# Designing an antibody Fv against a 4Fe-4S Mo/W bis-MGD-type domain-containing protein

The target is a 4Fe-4S Mo/W bis-MGD-type domain-containing protein from Pseudomonadota, or possibly one domain of it.

Target sequence: MKRLIARALRRLGWLRYDLLISPVAQHPGKNAVPPGELWLVIDTGVKKWACMSCPGGCGVQIALSLNPDRRPRWSVETDFWGRPTVSPSIHQHRACSCHFWVKKGVIEWCR

Starting Fv, with heavy (HC) and light (LC) chains each numbered sequentially: VH: QVQLLESGAVLARPGTSVKISCKASGFTSTYLFLHWVKQRPGQGLEWIGGNVLNAGKAMYDPKFQGRVTITADTSTSTVFMELSSLRSEDTAVYYCAREGDDDTLYWGQGTLVTVSS VL: DIQMTQSPSSLSASVGDRVTITCKASQDVGLYLSWYQQKPEKAPKSLIYYSSLLDDGVPSRFSGSGSGTDYTLTISSLQPEDFATYYCLQEYNFVLTFGGGTKVEIK

Predicted structure:
């Protein structure tokens, strides 16, 4: 429900974001994650993956490991509206080579 | 840390009204998504309603519609619940609860409302 | 409206027992299911959110599972401090719907 209200506030210009979290039980299939969403894969009490559509528009689905015992790894924090902050930055080395931060759901491109 | 501080216990007569408060502190957001939850002695938790937006509309369980009014004062980060036409079955502890940044509920300490003749 | 059916309503158990509590939602609530513990005259305390994630400071003997409509809270080895009432809660929509509660008592 907060996600529906957040979308309404965004349309009114009262809330700024590019992404909201969606918790899911299973890793998404190829290209299943809609633009505007960060899927948080939770399995057996563990946050495993953060998955998103590449914001550069190349059609690649990005999968970020949240496993603290492996490299590379990321962490995801959420705010009241479900806007994710992802640390560290994301450097997608495939099709578009985009490099960006996600801060309070906003894509901030690296130079 | 986040904290929800409710107003003190109330003793009221049937047919009167009561207004109780819940002050939020320590939250990073200025938006108040604050719920009110009733618990009668020895009974379970029952949702009454909630403030959807800081200056916005409240939503209510149909069982309480018409007798409850939820309002908010964003300048003091306080939400109020007023329950009118009190009955003996309104004797309960009333909790405020707010969704946090991680989609868990943070709870106030509870306000005992006793309705007796 | 979403209905939450929690069972059992009460149970008796001994220290060291494995305890299982279930909740069933009348519709798919995904991972928007949490578990709360309440001791007498205290506010509820968060245990589990997103169906299976332990809240900070919650002992690892607590676990949650399920997605869709069927959810389970498990205490692997019951401790004296675990005698309390447990509630599931759906947060899929703005309306909060609690299960009826499960009172866990000493046998």
């Amino acid at each position: 429900m907060k996600r529906l209200i957040a979308r309404a506030l965004r349309r009114l210009g009262w809330l700024r974001y590019d992404l909201l979290i969606s918790p899911v039980a299973q890793h998404p299939g190829k290209n299943a994650v809609p633009p505007g969403e960060l899927w948080l894969v939770i399995d057996t009490g563990v946050k495993k993956w953060a998955c998103m559509s590449c914001p550069g528009g190349c059609g690649v689905q990005i999968a970020l490991s949240l496993n603290p015992d492996r490299r590379p790894r990321w962490s995801v924090e959420t705010d009241f509206w479900g806007r994710p902050t992802v640390s560290p930055s994301i450097h997608q080395h495939r099709a578009c080579s985009c490099h960006f931060w996600v801060k309070k759901g906003v894509i901030e491109w690296c130079r | 840390q986040v904290q929800l501080l409710e107003s003190g216990a109330v003793l009221a007569r049937p047919g009167t009204s009561v207004k109780i408060s819940c002050k939020a502190s320590g939250f990073t957001s200025t938006y108040l998504f604050l719920h009110w939850v009733k618990q009668r002695p020895g009974q379970g938790l029952e949702w009454i309603g909630g403030n959807v937006l800081n200056a916005g509309k409240a939503m209510y369980d149909p069982k309480f519609q018409g007798r409850v009014t939820i309002t908010a004062d964003t300048s003091t980060s306080t939400v109020f619940m007023e329950l009118s036409s009190l009955r003996s079955e309104d004797t309960a502890v009333y909790y405020c609860a707010r969704e946090g940044d991680d989609d868990t509920l943070y709870w106030g300490q509870g306000t005992l409302v006793t309705v007796s003749s | 409206d979403i209905q939450m059916t929690q069972s059992p309503s009460s149970l008796s158990a001994s220290v060291g027992d494995r305890v299982t509590i279930t909740c069933k939602a009348s519709q798919d609530v995904g991972l928007y299911l949490s578990w709360y513990q309440q001791k007498p005259e205290k506010a509820p305390k968060s245990l589990i959110y997103y169906s299976s994630l332990l809240d900070d400071g919650v002992p690892s003997r607590f676990s949650g599972s399920g997605s869709g409509t069927d959810y389970t809270l498990t205490i692997s080895s019951l401790q004296p401090e675990d005698f309390a009432t447990y509630y599931c809660l759906q947060e899929y929509n703005f309306v909060l719907t609690f299960g009826g509660g499960t009172k866990v008592e000493i046998k």

All structures and binding outcomes here are computed predictions, and none has been measured.

## The CDR1 loops and their neighbours

Problem: What is the effect of HC Y31F + HC K57I + LC V95F, in CDR-H1, H2 and L3?

Solution: The candidate ranks better and becomes the parent. Without its hydroxyl, HC 31 reaches target F80 as well as W81. HC I57 newly brushes target I5 and L9, and LC F95 grazes target M1, although HC E99 loses its salt bridge to target K2. Broader nonpolar contact may explain the gain, but no single replacement can be credited.

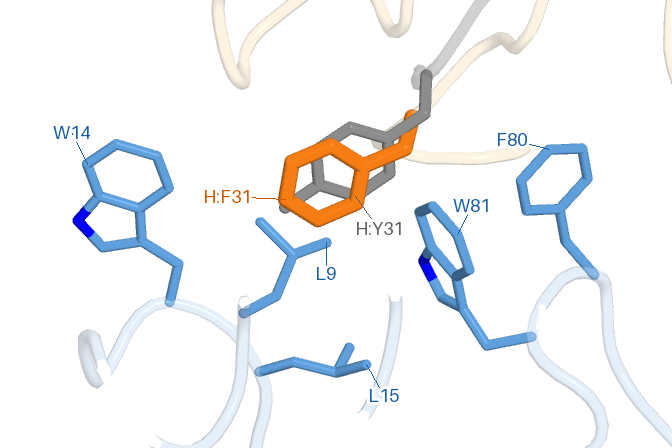
HC Y31F, with the old side chain gray, the new one orange, and target L9, W14, L15, F80 and W81 blue. Dashes in these pictures mark polar contacts in a single prediction; the description keeps to bonds found in a majority of the models.

Problem: How does HC E99L + LC L31I + LC E91Q, in CDR-H3, L1 and L3, compare?

Solution: It ranks far worse and cannot be placed reliably. In the parent, HC E99 lies against target K2 and F80, LC L31 against target P23, V24, A25 and I42, and LC E91 shares a backbone hydrogen bond with target M1. Either removing the acids or reshaping the leucine could be responsible.

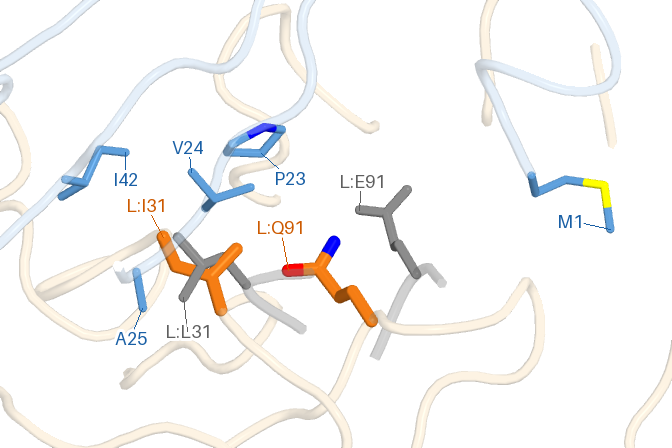
LC L31I + LC E91Q with target M1, P23, V24, A25 and I42.

Problem: What about LC L31N alone?

Solution: The calculation strongly disfavors it and yields no dependable complex. Leucine covers the nonpolar patch of target P23, V24, A25 and I42, where a polar amide would probably shed water without finding good hydrogen-bond partners.

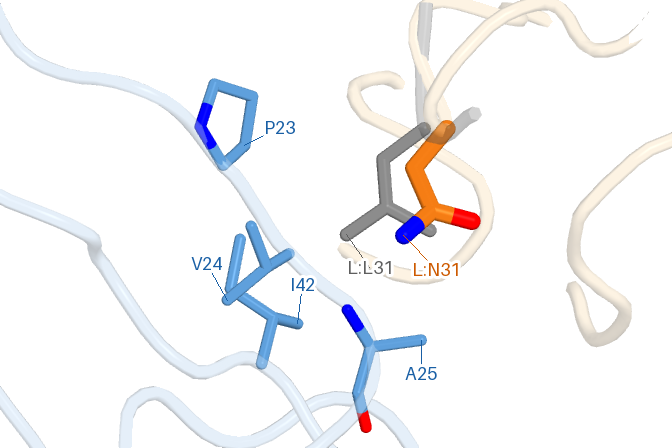
LC L31N laid onto the parent's pose, beside target P23, V24, A25 and I42.

Problem: How does HC F33W + HC I57Y + HC G100I, enlarging a residue in each heavy-chain CDR, fare?

Solution: The predicted effect is strongly negative, leaving the binding mode uncertain. In the parent, HC F33 sits among target M1, I5 and F80, HC I57 skims target I5 and L9, and the HC G100 backbone hydrogen-bonds to target K2. Crowding is plausible, though its source is not isolated.

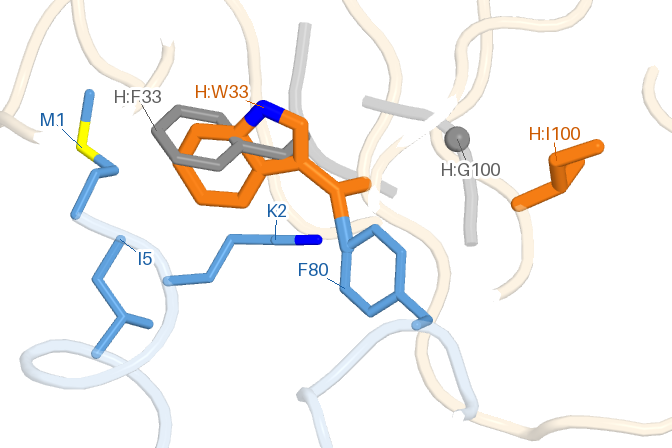
HC F33W + HC G100I with target M1, K2, I5 and F80.

## Around the target's N-terminal helix

Problem: What does LC F94W do in CDR-L3?

Solution: It is favored by the calculation and carried forward. Both rings rest on target L4 and I5, while LC Y50 gains contact with target I21. The larger indole probably covers this hydrophobic side of the helix more fully.

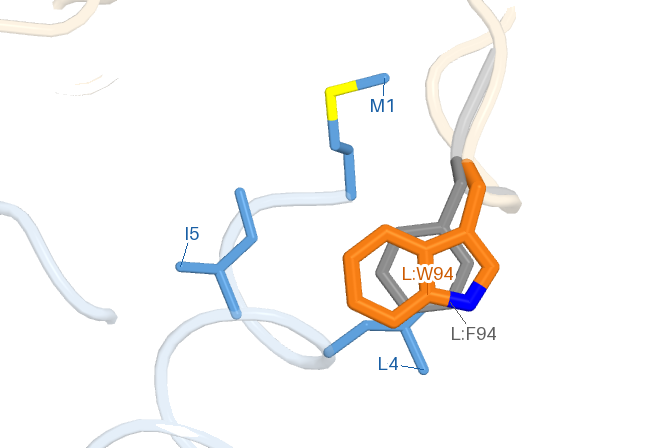
LC F94W beside target M1, L4 and I5.

Problem: Where does HC A58T, in CDR-H2, rank?

Solution: It ranks about level with the parent, which stays. Neither alanine nor threonine touches the target consistently, so the added hydroxyl and methyl presumably have little to engage.

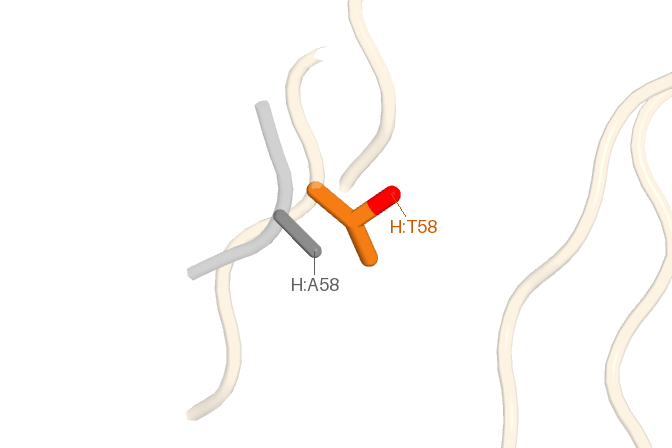
HC A58T, with no target residue close enough to draw.

Problem: What follows from LC Y92H in CDR-L3?

Solution: The predicted effect is neutral, and tyrosine is retained. Either ring only grazes target M1 and L4, suggesting a peripheral site that accepts a smaller, more polar aromatic.

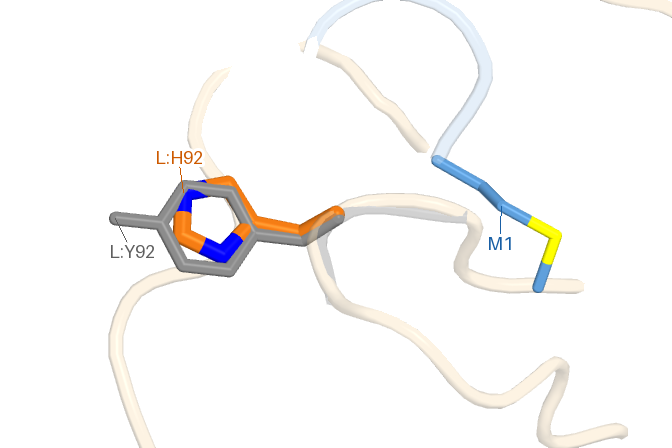
LC Y92H near target M1.

Problem: How does the calculation treat HC D103G in CDR-H3?

Solution: It ranks the candidate far worse and finds no trustworthy arrangement. The aspartate forms salt bridges with target K2 and R3. Glycine removes that charge pairing and may also loosen the loop.

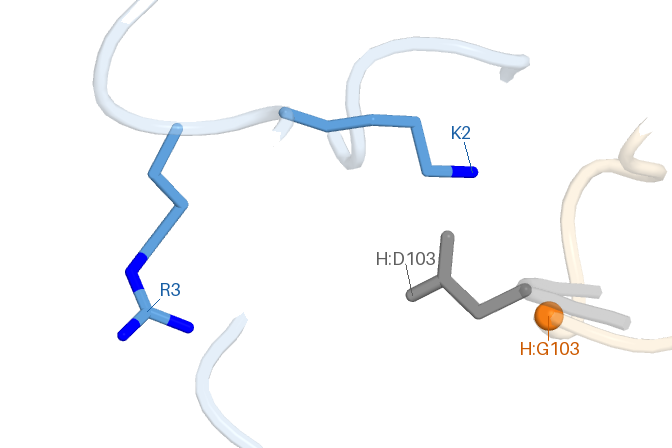
HC D103G with target K2 and R3.

## Across the target's strands and helix

Problem: What comes of HC F31L + LC Y32F + LC S52T, in CDR-H1, L1 and L2?

Solution: The combination is strongly disfavored, and its placement is unresolved. In the parent, HC F31 meets target F80 and W81, LC Y32 leans on target P23, and LC S52 hydrogen-bonds to the target G45 backbone. Losing a ring, losing a hydroxyl or adding a branch could each disturb the fit.

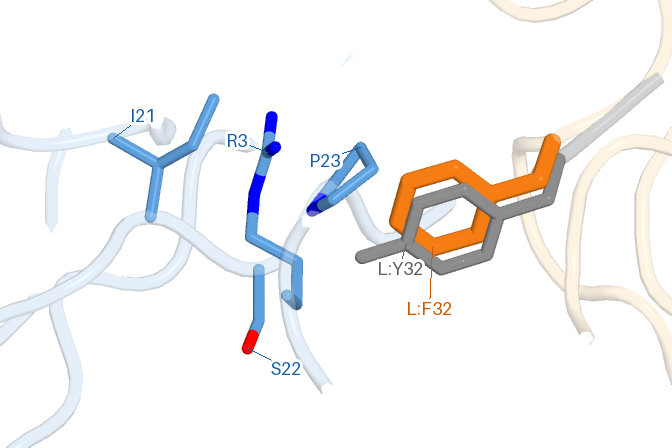
LC Y32F laid onto the parent's pose, with target R3, I21, S22 and P23.

Problem: How does LC E91F, in CDR-L3, compare?

Solution: It ranks far worse. A backbone hydrogen bond to target M1 gives way to a glancing contact, and the heavy chain loses some packing against target I5, F80 and W81, although it gains polar links to target K2 and F80. The bulky ring may shift the backbone and change how the helix sits.

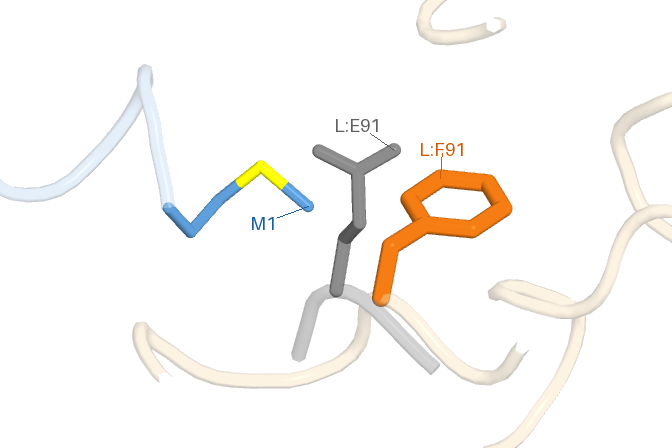
LC E91F beside target M1.

Problem: What is predicted for HC F31Y + HC D103G + LC L53F, in CDR-H1, H3 and L2?

Solution: The effect is strongly negative, with no credible placement on the target. HC D103G, which removes the salt bridges to target K2 and R3, is damaging alone and could suffice here. That obscures any effect of restoring a hydroxyl near target F80 and W81, or of enlarging LC L53 against target I42, G45 and K47.

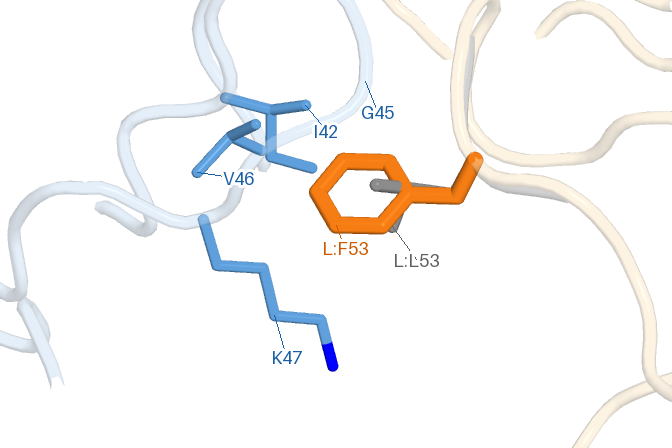
LC L53F laid onto the parent's pose, with target I42, G45, V46 and K47.

Problem: How does HC G100T fare in CDR-H3?

Solution: The predicted effect is positive, making this the new parent. The backbone hydrogen bond to target K2 persists and LC Y50 loses touch with target I21, so contacts do not explain the gain. Threonine may restrain a loop that glycine leaves flexible.

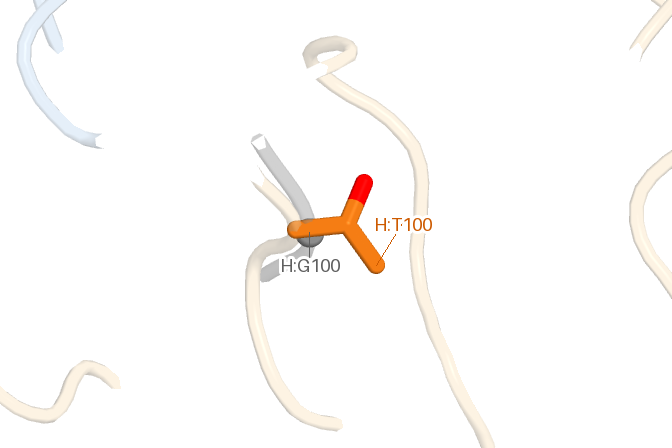
HC G100T, with no target residue near enough to show.

Problem: What happens with HC S29T + LC Y92L + LC N93T, in CDR-H1 and L3?

Solution: The candidate ranks far worse. HC 29 loses its faint contact with target F80, and both light-chain positions lose theirs with target L4. Heavy-chain packing on target M1 and W81 also thins. These edge residues may help position their neighbours, but their separate roles are unknown.

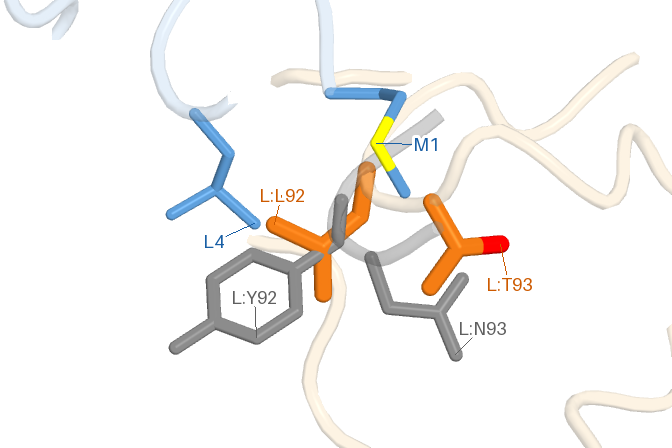
LC Y92L + LC N93T with target M1 and L4.

Problem: Where does LC L53E, in CDR-L2, rank?

Solution: It falls far below the parent. Leucine spans target I42, G45, V46 and K47, whereas glutamate keeps only the first two and forms no salt bridge with the lysine. This surface appears to reward nonpolar packing despite the nearby positive charge.

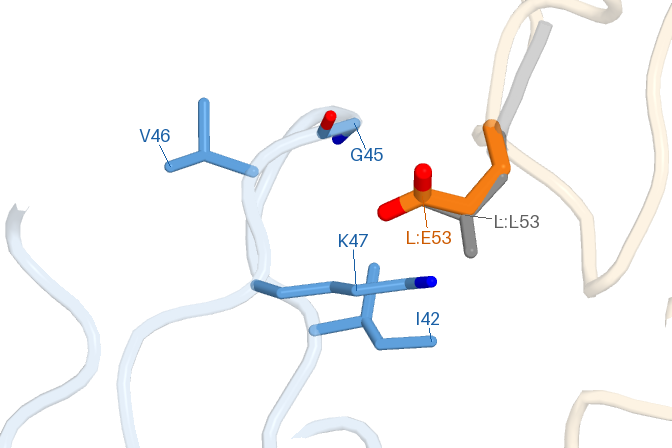
LC L53E beside target I42, G45, V46 and K47.

## The target's aromatic patch and adjoining helix

Problem: What does HC F31M do in CDR-H1?

Solution: The ranking is essentially unchanged, so phenylalanine stays. Methionine keeps contact with target F80 and W81 but not L9. A flexible hydrophobic chain seems able to stand in for the ring.

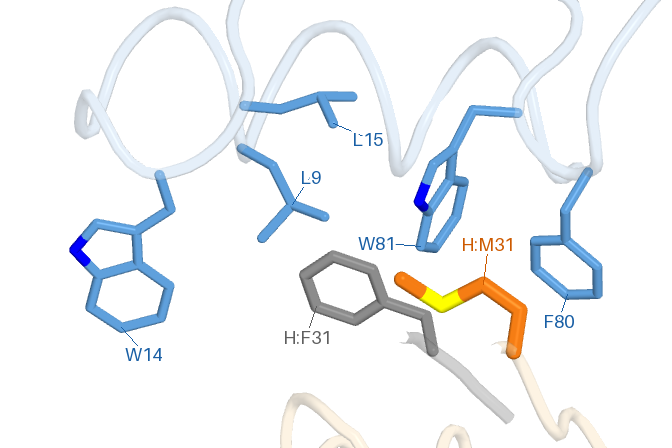
HC F31M with target L9, W14, L15, F80 and W81.

Problem: How does LC W94A compare in CDR-L3?

Solution: It is strongly disfavored by the calculation. Packing against target L4 and I5 disappears, leaving only a light touch on target M1. Together with tryptophan's advantage over phenylalanine, this suggests that a broad side-chain surface matters here.

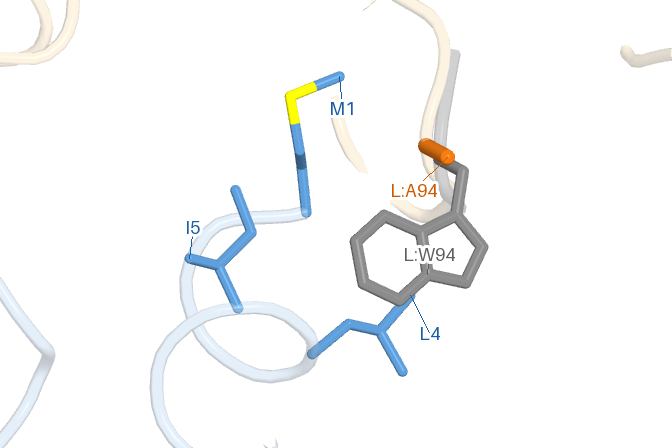
LC W94A with target M1, L4 and I5.

Problem: What is the effect of HC T100Y in CDR-H3?

Solution: The candidate ranks worse. Both residues hydrogen-bond to target K2 through the backbone, so the contacts offer no explanation. Compact threonine may support the loop's shape better than a large ring.

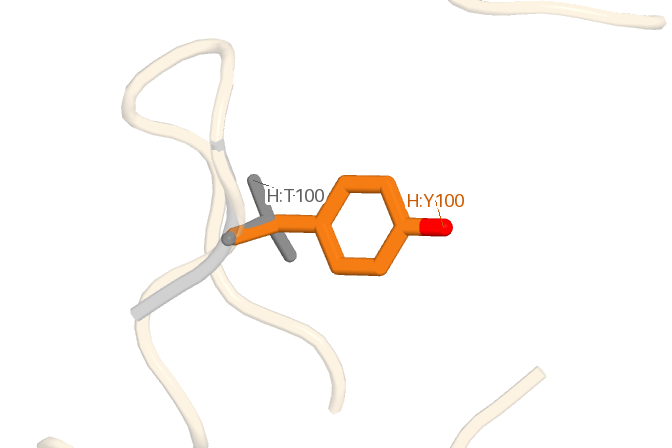
HC T100Y, with no target residue within drawing range.

Problem: How does LC N93A, in CDR-L3, fare?

Solution: The predicted effect is negative. Asparagine only skims target M1 and L4, and alanine gains a backbone hydrogen bond to target M1, which HC H35 now also touches. However, HC W47 and HC M59 lose that methionine, and LC W94 loses target I5. The lost packing seems to outweigh the new bond.

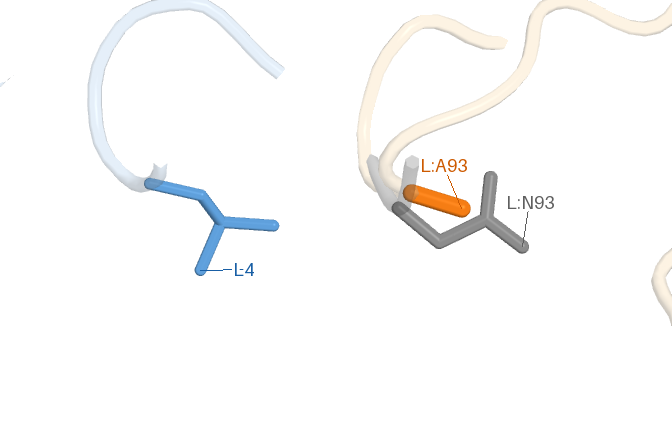
LC N93A near target L4.

## The whole interface

The best design carries HC Y31F + HC K57I + HC G100T + LC F94W + LC V95F. It ranks far better than the start, and its interface is predicted with confidence.

Final sequence: VH: QVQLLESGAVLARPGTSVKISCKASGFTSTFLFLHWVKQRPGQGLEWIGGNVLNAGIAMYDPKFQGRVTITADTSTSTVFMELSSLRSEDTAVYYCARETDDDTLYWGQGTLVTVSS VL: DIQMTQSPSSLSASVGDRVTITCKASQDVGLYLSWYQQKPEKAPKSLIYYSSLLDDGVPSRFSGSGSGTDYTLTISSLQPEDFATYYCLQEYNWFLTFGGGTKVEIK

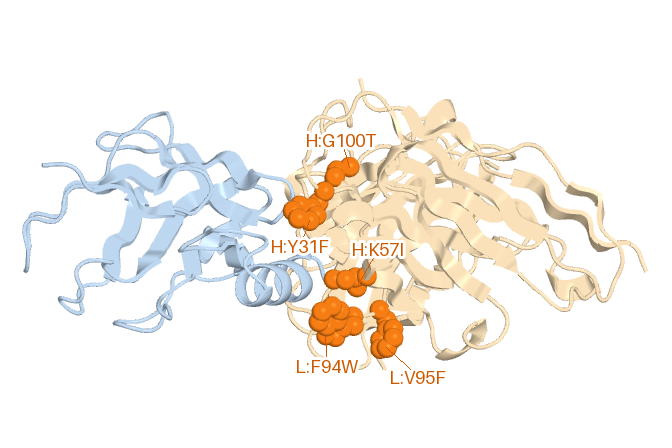
The final complex, with the target pale blue, the binder pale orange, and side chains that differ from the start as orange spheres.

At the target's helix, the predictions favor hydrophobic cover paired with an acid: tryptophan at LC 94 over target L4 and I5, and aspartate at HC 103 facing target K2 and R3. HC F33, HC W47, HC M59 and LC L96 surround target M1, whose backbone bonds to LC E91. At HC 100, threonine is preferred to glycine or tyrosine.

Against target F80 and W81, they favor a hydrophobic HC 31, with phenylalanine and methionine about equal. Around target P23 and I42, they favor leucines at LC 31 and LC 53, while LC Y32 and LC Y50 add packing and LC S52 bonds to the target G45 backbone.

The predictions argue against making those leucines polar, removing the HC 103 acid, shrinking LC 94, or putting phenylalanine at LC 91 or alanine at LC 93. Even at lightly contacting positions, they favor residues that preserve the packing around the target's N-terminus.